# Editing a minibinder against bacterial serine acetyltransferase

The binder covers a mostly helical stretch of serine acetyltransferase, where aliphatic and aromatic side chains lie among charged residues and short loops. The target is a bacterial enzyme of cysteine biosynthesis, and the binder is a 68-residue miniprotein with four helices. Every structure and binding outcome here comes from computation, and none has been measured.

Target sequence: MTDIEATFDGDPAAADKEEIIFAYPGLFAIFVYRIAHELYLRQIPMIPRMMTEYAHSRTGIDIHPGAQIGPWFFIDHGTGIVIGETTVIGSHVKLYQGVTLGALSPRAGHASLPGKRHPTVCDYVTIYSGASILGGETVIGEHSVVGGNAFLTGSVADNTRVVISAPETVFKNAH

Starting binder: SFLRRLLSIDVSGLSPSQRRRVRDVARKFKELIKNMNEDQAKELFELLKKATTFDDMLDAVEEFIERN

Structure prediction before any mutation:
């Protein structure tokens, strides 16, 4: 219920039938994830992963059944989203296409499978398209906004807007 | 909880009848999921694999509920 409401509330023009239809893959993926997560918590083998991979094949949205996602979760477009197994997401979070909530590579002194490997996204966070947020110790504070194509391996305080300055474009002879 | 998350599906993007349908499914499914075993999980997955739309997905879940 809250996931569908978040989808509608996240886009004031969502009453337009085309806008709602376009957001439909997000609802599909979230609904399948909600079921798979409950089966995952009951430790049913394989099936939760198969369900979310099925949804992934239909929508391009890859939500691991182990992720913990609060109510009012909104996905817009969604293609290319990856949400890893130990991700924690609060309430009223909005994600756009291509966002990765992922793990960092194991390093010397780190266990390859520690408990929390994926980031925490607090309440009322918006993460714009193509951003990558990595690491189990990475926390995106509540009410923050992560700009498109941001690359974060460290935490962001509450009420913070992360922006990426325009990168230098280099033109070279193809030959 | 699971039920609260599912029962909050009343976004205006769905028709009034679809919203009621989702709520009814969520209430019935809550009881089944508490005791779902691996064979039932396999059955649900096989039904979901046939879904191509949100309505198909609801049909699959409703069929699963009716059988179990």
């Amino acid at each position: 219920m809250t996931d569908i409401e978040a989808t509608f509330d996240g886009d004031p023009a969502a009453a337009d039938k085309e806008e709602i239809i376009f957001a439909y893959p997000g609802l599909f993926a979230i609904f399948v994830y909600r079921i798979a997560h409950e089966l995952y918590l009951r430790q049913i083998p394989m099936i939760p992963r198969m369900m979310t991979e099925y949804a992934h094949s239909r929508t391009g949205i890859d939500i691991h059944p182990g992720a913990q996602i609060g109510p009012w979760f909104f996905i817009d477009h969604g293609t290319g989203i990856v949400i890893g197994e130990t991700t924690v997401i609060g309430s009223h979070v909005k994600l756009y296409q291509g966002v990765t909530l992922g793990a960092l590579s194991p390093r010397a002194g780190h266990a390859s499978l520690p408990g929390k490997r994926h980031p925490t996204v607090c309440d009322y966070v918006t993460i714009y398209s193509g951003a990558s947020i990595l690491g189990g110790e990475t926390v995106i504070g509540e009410h923050s906004v992560v700009g498109g194509n941001a690359f974060l391996t460290g935490s962001v305080a509450d009420n913070t807007r992360v922006v990426i300055s325009a990168p230098e474009t280099v033109f070279k002879n193809a030959h | 909880s699971f039920l609260r998350r599912l029962l909050s599906i009343d976004v205006s993007g769905l028709s009034p009848s679809q919203r009621r349908r989702v709520r009814d499914v969520a209430r019935k499914f809550k009881e089944l999921i508490k005791n779902m075993n691996e064979d039932q999980a396999k059955e649900l997955f096989e039904l979901l694999k046939k879904a191509t739309t949100f309505d198909d997905m609801l049909d699959a879940v409703e069929e699963f509920i009716e059988r179990n």

Each mutant is made from, and compared with, the current lead, meaning the best design so far. All edits are to the binder.

1. Q: Does Lys42Tyr, in helix 3, improve predicted recognition of the target?

A: No, predicted recognition is about the same, and Lys42 stays. The lysine rests against the target's Ile47, and so does the tyrosine. Either a carbon chain or a ring can apparently cover this hydrophobic neighbour.

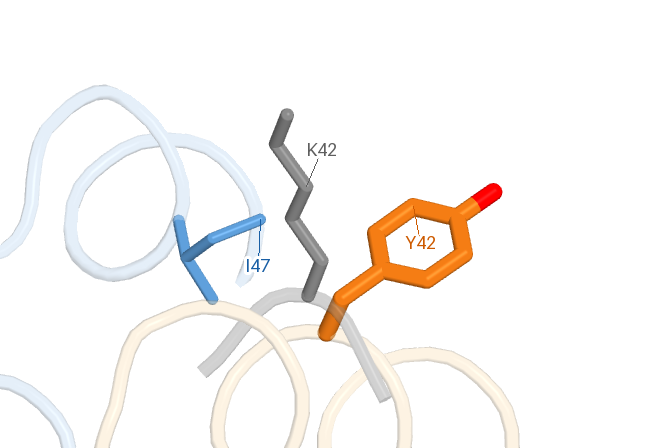
Lys42Tyr beside Ile47, with the old side chain gray, the new one orange and target residues blue. Here and below, any dashes link polar atoms that lie close in one sampled model; the text counts only contacts that most of the models share.

2. Q: How does Ile9Asn, in the loop after helix 1, affect predicted binding strength?

A: It decreases, so the edit is dropped. Ile9 lies against the target's Phe31, whereas the mutant has no reliable bound arrangement. A polar amide is probably a poor substitute for branched hydrocarbon beside an aromatic ring.

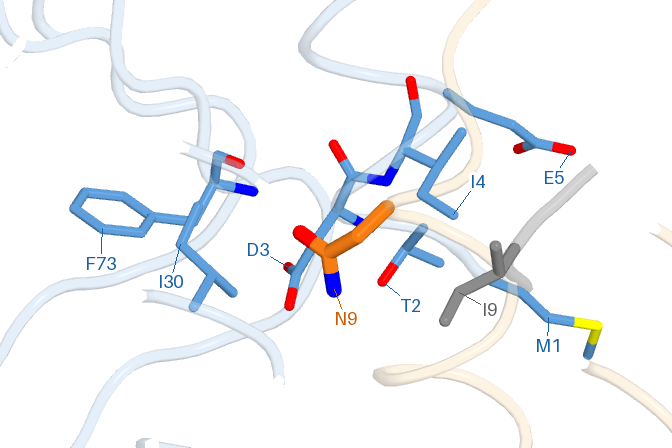
Ile9Asn laid onto the earlier design's pose, with target residues including Met1, Ile4, Ile30 and Phe73.

3. Q: Is Met36Gln, in the loop between helices 2 and 3, a gain or a loss for predicted binding?

A: Seemingly a loss, and Met36 remains. The methionine touches the target's Leu39, but with glutamine the binder cannot be placed with confidence. The two side chains have similar reach, which suggests that methionine's nonpolar character is what counts.

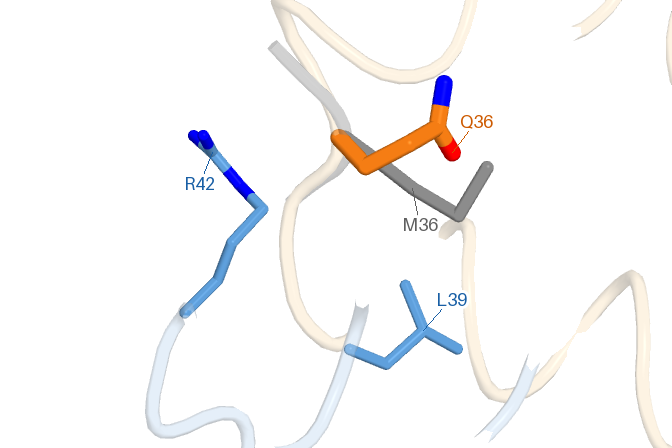
Met36Gln laid onto the earlier design's pose, near the target's Leu39 and Arg42.

4. Q: Does Ala51Glu, in the loop after helix 3, confer better modelled recognition?

A: No, modelled recognition worsens, and the edit is discarded. Ala51 hydrogen-bonds through its backbone to the target's Tyr54, while the mutant's placement is uncertain. Glutamate has the same backbone atoms, so its larger side chain may disturb the loop that presents them.

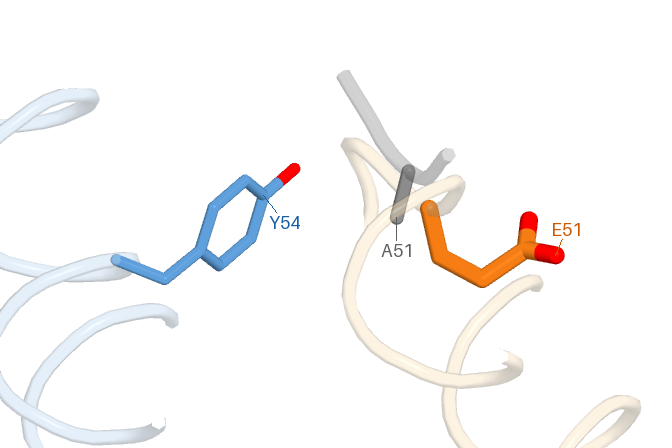
Ala51Glu next to the target's Tyr54.

5. Q: What does Ala41Asn, in helix 3, do to computed binding strength?

A: Computed strength falls, so Ala41 is kept. Its methyl group nestles against the target's Ile44 and Ile47, and the mutant yields no dependable complex. Asparagine is bigger, more polar and less comfortable in a helix, any of which could matter in this greasy spot.

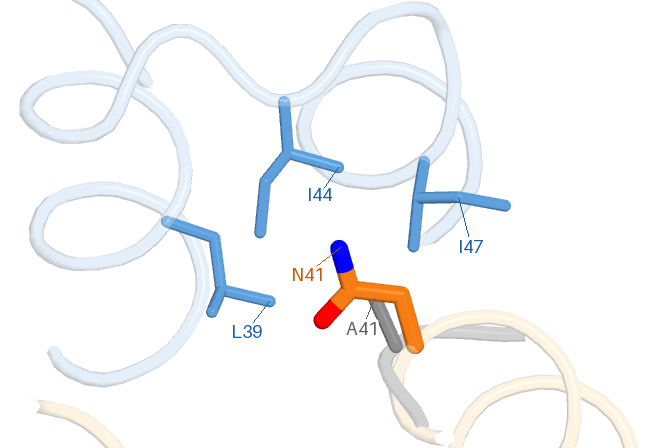
Ala41Asn laid onto the earlier design's pose, among the target's Leu39, Ile44 and Ile47.

6. Q: Are Asn37Val and Ala51Val, in the loops at either end of helix 3, together a predicted gain or loss?

A: Seemingly a loss, and neither is adopted. Asn37 only grazes the target's Ile44, and Ala51 makes its backbone bond to the target's Tyr54. The mutant settles into no convincing position. As with glutamate, extra bulk at 51 could be the trouble, but the paired edits cannot be separated.

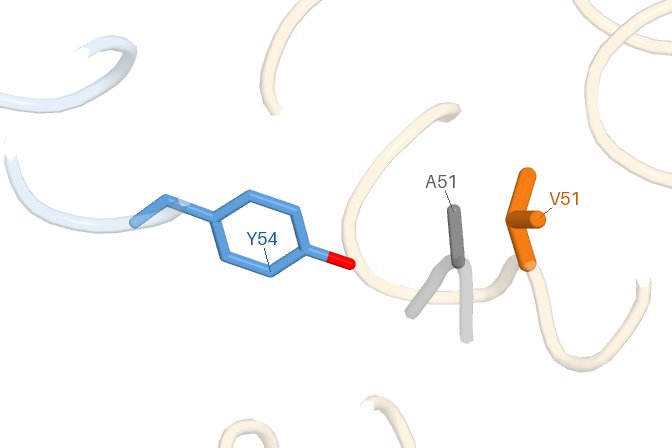
Ala51Val beside the target's Tyr54.

7. Q: Does Glu38Asp, early in helix 3, improve expected recognition?

A: No, it is expected to worsen, and Glu38 stays. The glutamate leans on the target's Pro45, while the aspartate version docks without confidence. Since the charge is unchanged, shorter reach or aspartate's weaker preference for helices may be responsible.

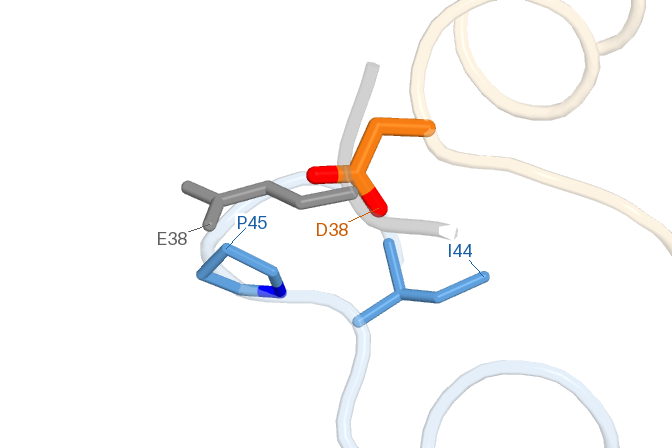
Glu38Asp near the target's Ile44 and Pro45.

8. Q: What is the predicted impact of Ser8Ile in helix 1 together with Phe54Leu in helix 4?

A: Predicted binding strength decreases, and both are set aside. Ser8 has no consistent partner in the current lead, whereas Phe54 meets the target's Tyr24 and Phe31. No trustworthy arrangement emerges for the mutant. Losing the ring is a plausible cause, though this pair alone cannot establish it.

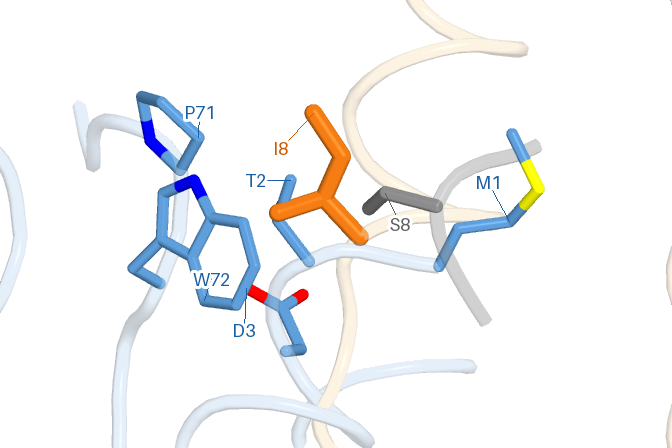
Ser8Ile laid onto the earlier design's pose, with target residues including Met1, Pro71 and Trp72.

9. Q: Is Arg19Gln, in helix 2, a gain or a loss for modelled binding?

A: Seemingly a large gain, and this mutant becomes the current lead. Neither arginine nor glutamine holds a steady contact with the target, so direct contacts don't explain it. Elsewhere, the binder's Phe2 and Ile33 now reach the target's Ile35, and its Leu14 meets the target's Leu27, while Ile33 loses a backbone hydrogen bond to the target's Arg42. Removing a charge from an arginine-rich stretch may help the binder settle.

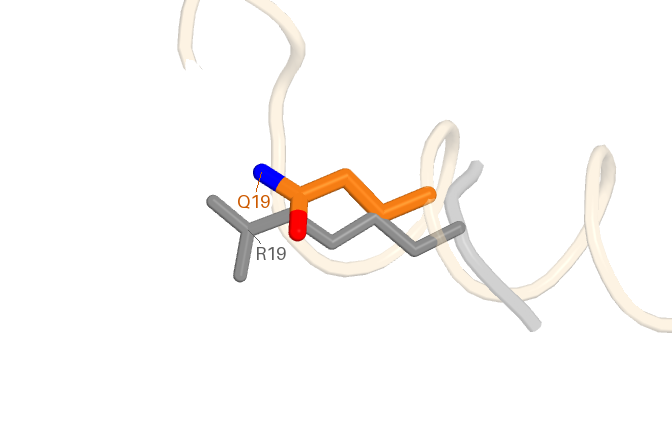
Arg19Gln, with no target residue close enough to be drawn.

10. Q: Does Phe54Tyr, in helix 4, confer improved recognition in the prediction?

A: No, predicted recognition is far worse, and Phe54 is retained. Both rings sit against the target's Leu27 and Phe31, so a change of partners doesn't account for the drop. The added hydroxyl may crowd this hydrophobic patch or be buried without a hydrogen bond.

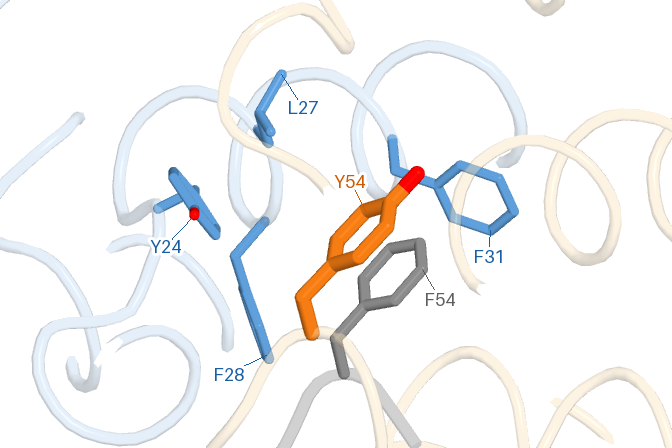
Phe54Tyr among the target's Tyr24, Leu27, Phe28 and Phe31.

11. Q: How does Arg5Leu, in helix 1, change expected binding strength?

A: Expected strength increases, and the edit joins Gln19 in the current lead. Arg5 lies against the target's Arg34, bringing positive charges together. Leucine keeps that contact and also reaches the target's Gly70 and Pro71, while the binder's Leu14 picks up the target's Ile21. Relief of repulsion and extra nonpolar packing probably both contribute.

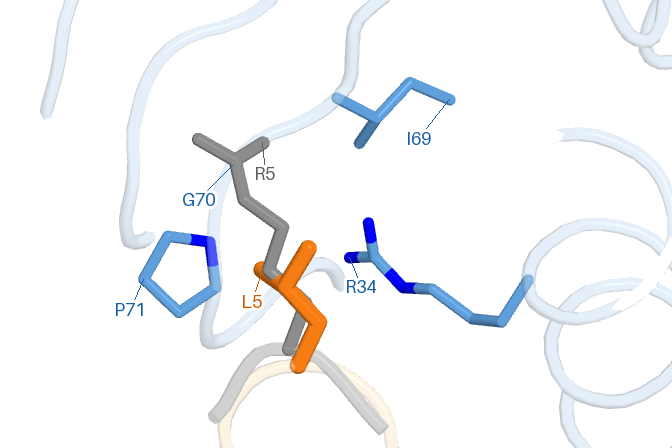
Arg5Leu with the target's Arg34, Ile69, Gly70 and Pro71.

12. Q: Is Val22Ser, in helix 2, a computed gain or loss?

A: Seemingly a large loss, so Val22 stays. The valine just brushes the target's Phe31, yet with serine the binder has no well-defined position on the target. So light a contact hardly explains the result. Valine may also support the binder's own hydrophobic core.

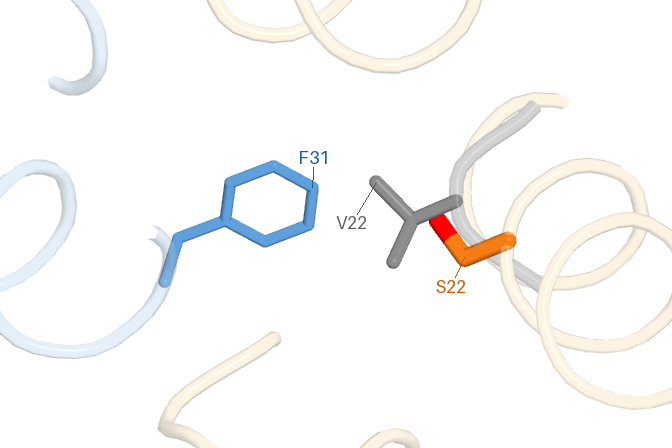
Val22Ser near the target's Phe31.

13. Q: Does Phe2His, at the start of helix 1, improve modelled recognition?

A: No, modelled recognition worsens sharply, and the edit is rejected. Phe2 spans the target's Arg34, Ile35 and Glu38, while histidine finds no lasting partner. The binder's Leu3 now touches that glutamate, but Leu5 leaves the target's Gly70, Leu6 leaves its Phe31, and Ser8 loses a hydrogen bond to the backbone of its Trp72. The larger, less polar ring appears to anchor the whole helix.

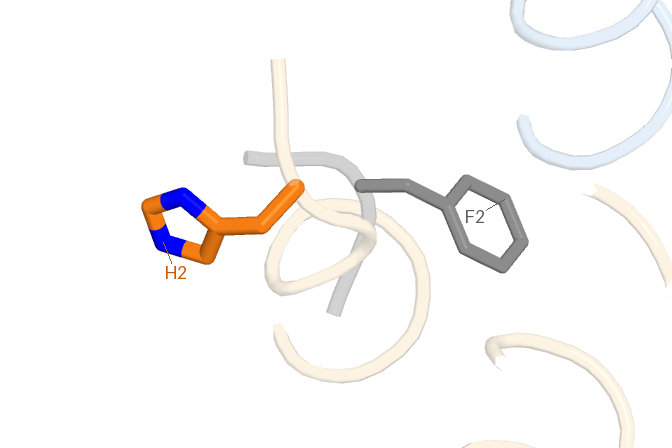
Phe2His with the old binder laid onto the new pose and no target residue close enough to be drawn.

14. Q: What impact does Lys34Leu, at the end of helix 2, have on predicted binding strength?

A: It is essentially unaffected, and the current lead keeps Lys34. Both residues hydrogen-bond to the target's Arg42 through the backbone, which probably explains the tolerance. The binder's Thr53 loses contact with the target's Phe22, at no evident cost.

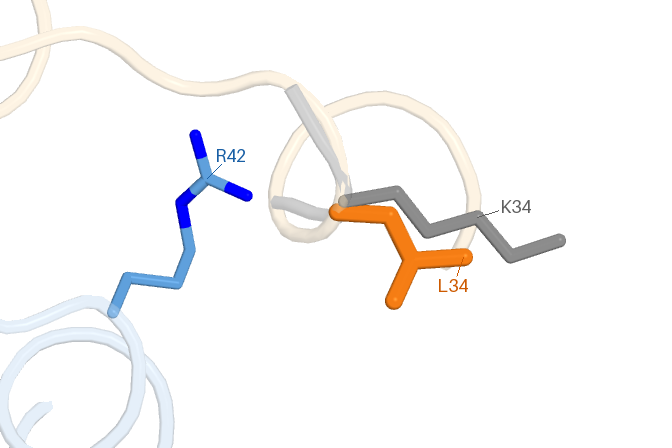
Lys34Leu beside the target's Arg42.

15. Q: Is Phe54Leu on its own, in helix 4, a gain or a loss for expected binding?

A: Seemingly a large loss, and Phe54 stays. Phenylalanine covers the target's Leu27 and Phe31, whereas leucine only skims Leu27. The binder's Leu14 also lets go of the target's Ile21, and its Leu44 and Leu48 part from the target's Met51. Taken with the tyrosine result, this suggests the site needs a full aromatic ring without a polar tip.

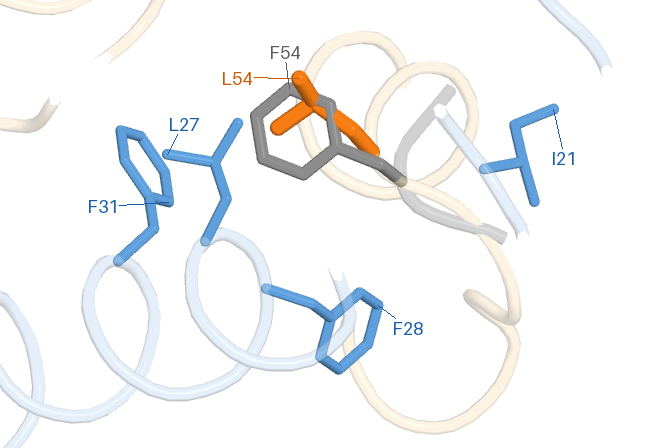
Phe54Leu among the target's Ile21, Leu27, Phe28 and Phe31.

16. Q: Do Phe29Leu in helix 2 and Leu48Met in helix 3 together improve predicted recognition?

A: Yes, predicted recognition improves, and both are carried forward. Leu29 keeps the phenylalanine's contact with the target's Ile35. Met48 still touches the target's Met51 and extends to its Val32, and the binder's Val61 gains the target's Phe31. In exchange, the binder's Leu14 and Thr53 lose the target's Ile21 and Phe22 respectively, and Met36 loses a backbone bond to the target's Arg42. The hydrophobic face may fit better overall, but neither edit can take the credit alone.

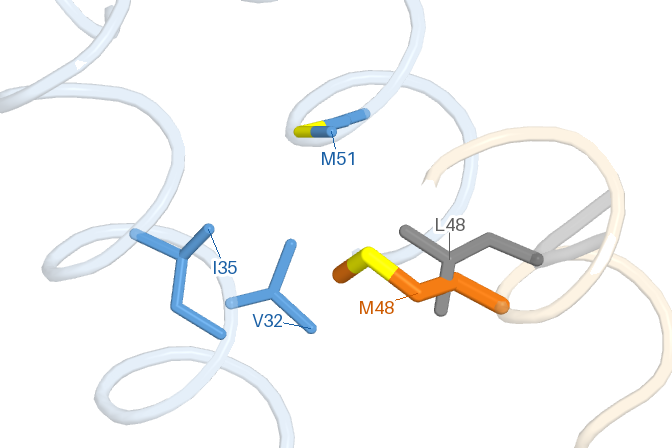
Leu48Met with the target's Val32, Ile35 and Met51.

The best design overall carries Arg5Leu, Arg19Gln, Phe29Leu and Leu48Met. It is predicted to bind far better than the starting binder, with a confidently modelled interface.

Final binder: SFLRLLLSIDVSGLSPSQQRRVRDVARKLKELIKNMNEDQAKELFELMKKATTFDDMLDAVEEFIERN

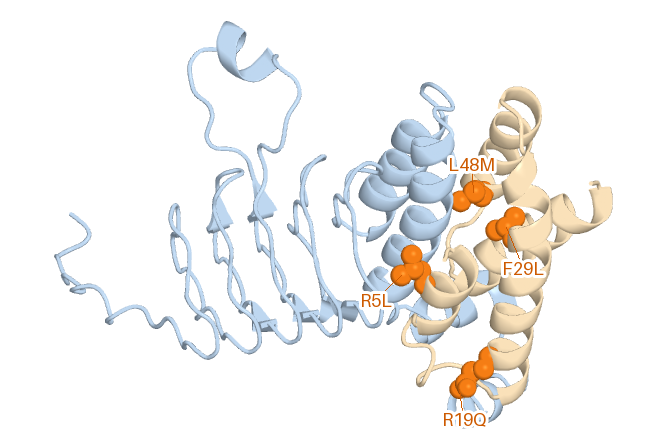
The whole final complex, with the target pale blue, the binder pale orange and side chains that differ from the start as orange spheres.

So what does this target want? The predictions favor a broad nonpolar face centred on the target's Phe31, which the binder surrounds with Leu6, Ile9, Phe54, Met57, Leu58 and Val61. Phenylalanine is preferred at binder position 54, and also at 2, where it covers the target's Arg34, Ile35 and Glu38. Binder position 5 does better with leucine than with a positive charge facing that arginine.

Farther along, the predictions favor Met36 against the target's Leu39, a small Ala41 against its Ile44 and Ile47, and the full length of Glu38 beside its Pro45. Alanine suits binder position 51, whose backbone bonds to the target's Tyr54. The binder's Leu29 and Met48 are favored as a pair, and its Gln19 is favored despite lying off the interface, while positions 34 and 42 tolerate the swaps tried. The edits to avoid, on these predictions, are polar replacements at binder positions 2, 9, 22, 36 and 41, a shorter acid at 38, extra bulk at 51, and either a hydroxyl or the loss of the ring at 54.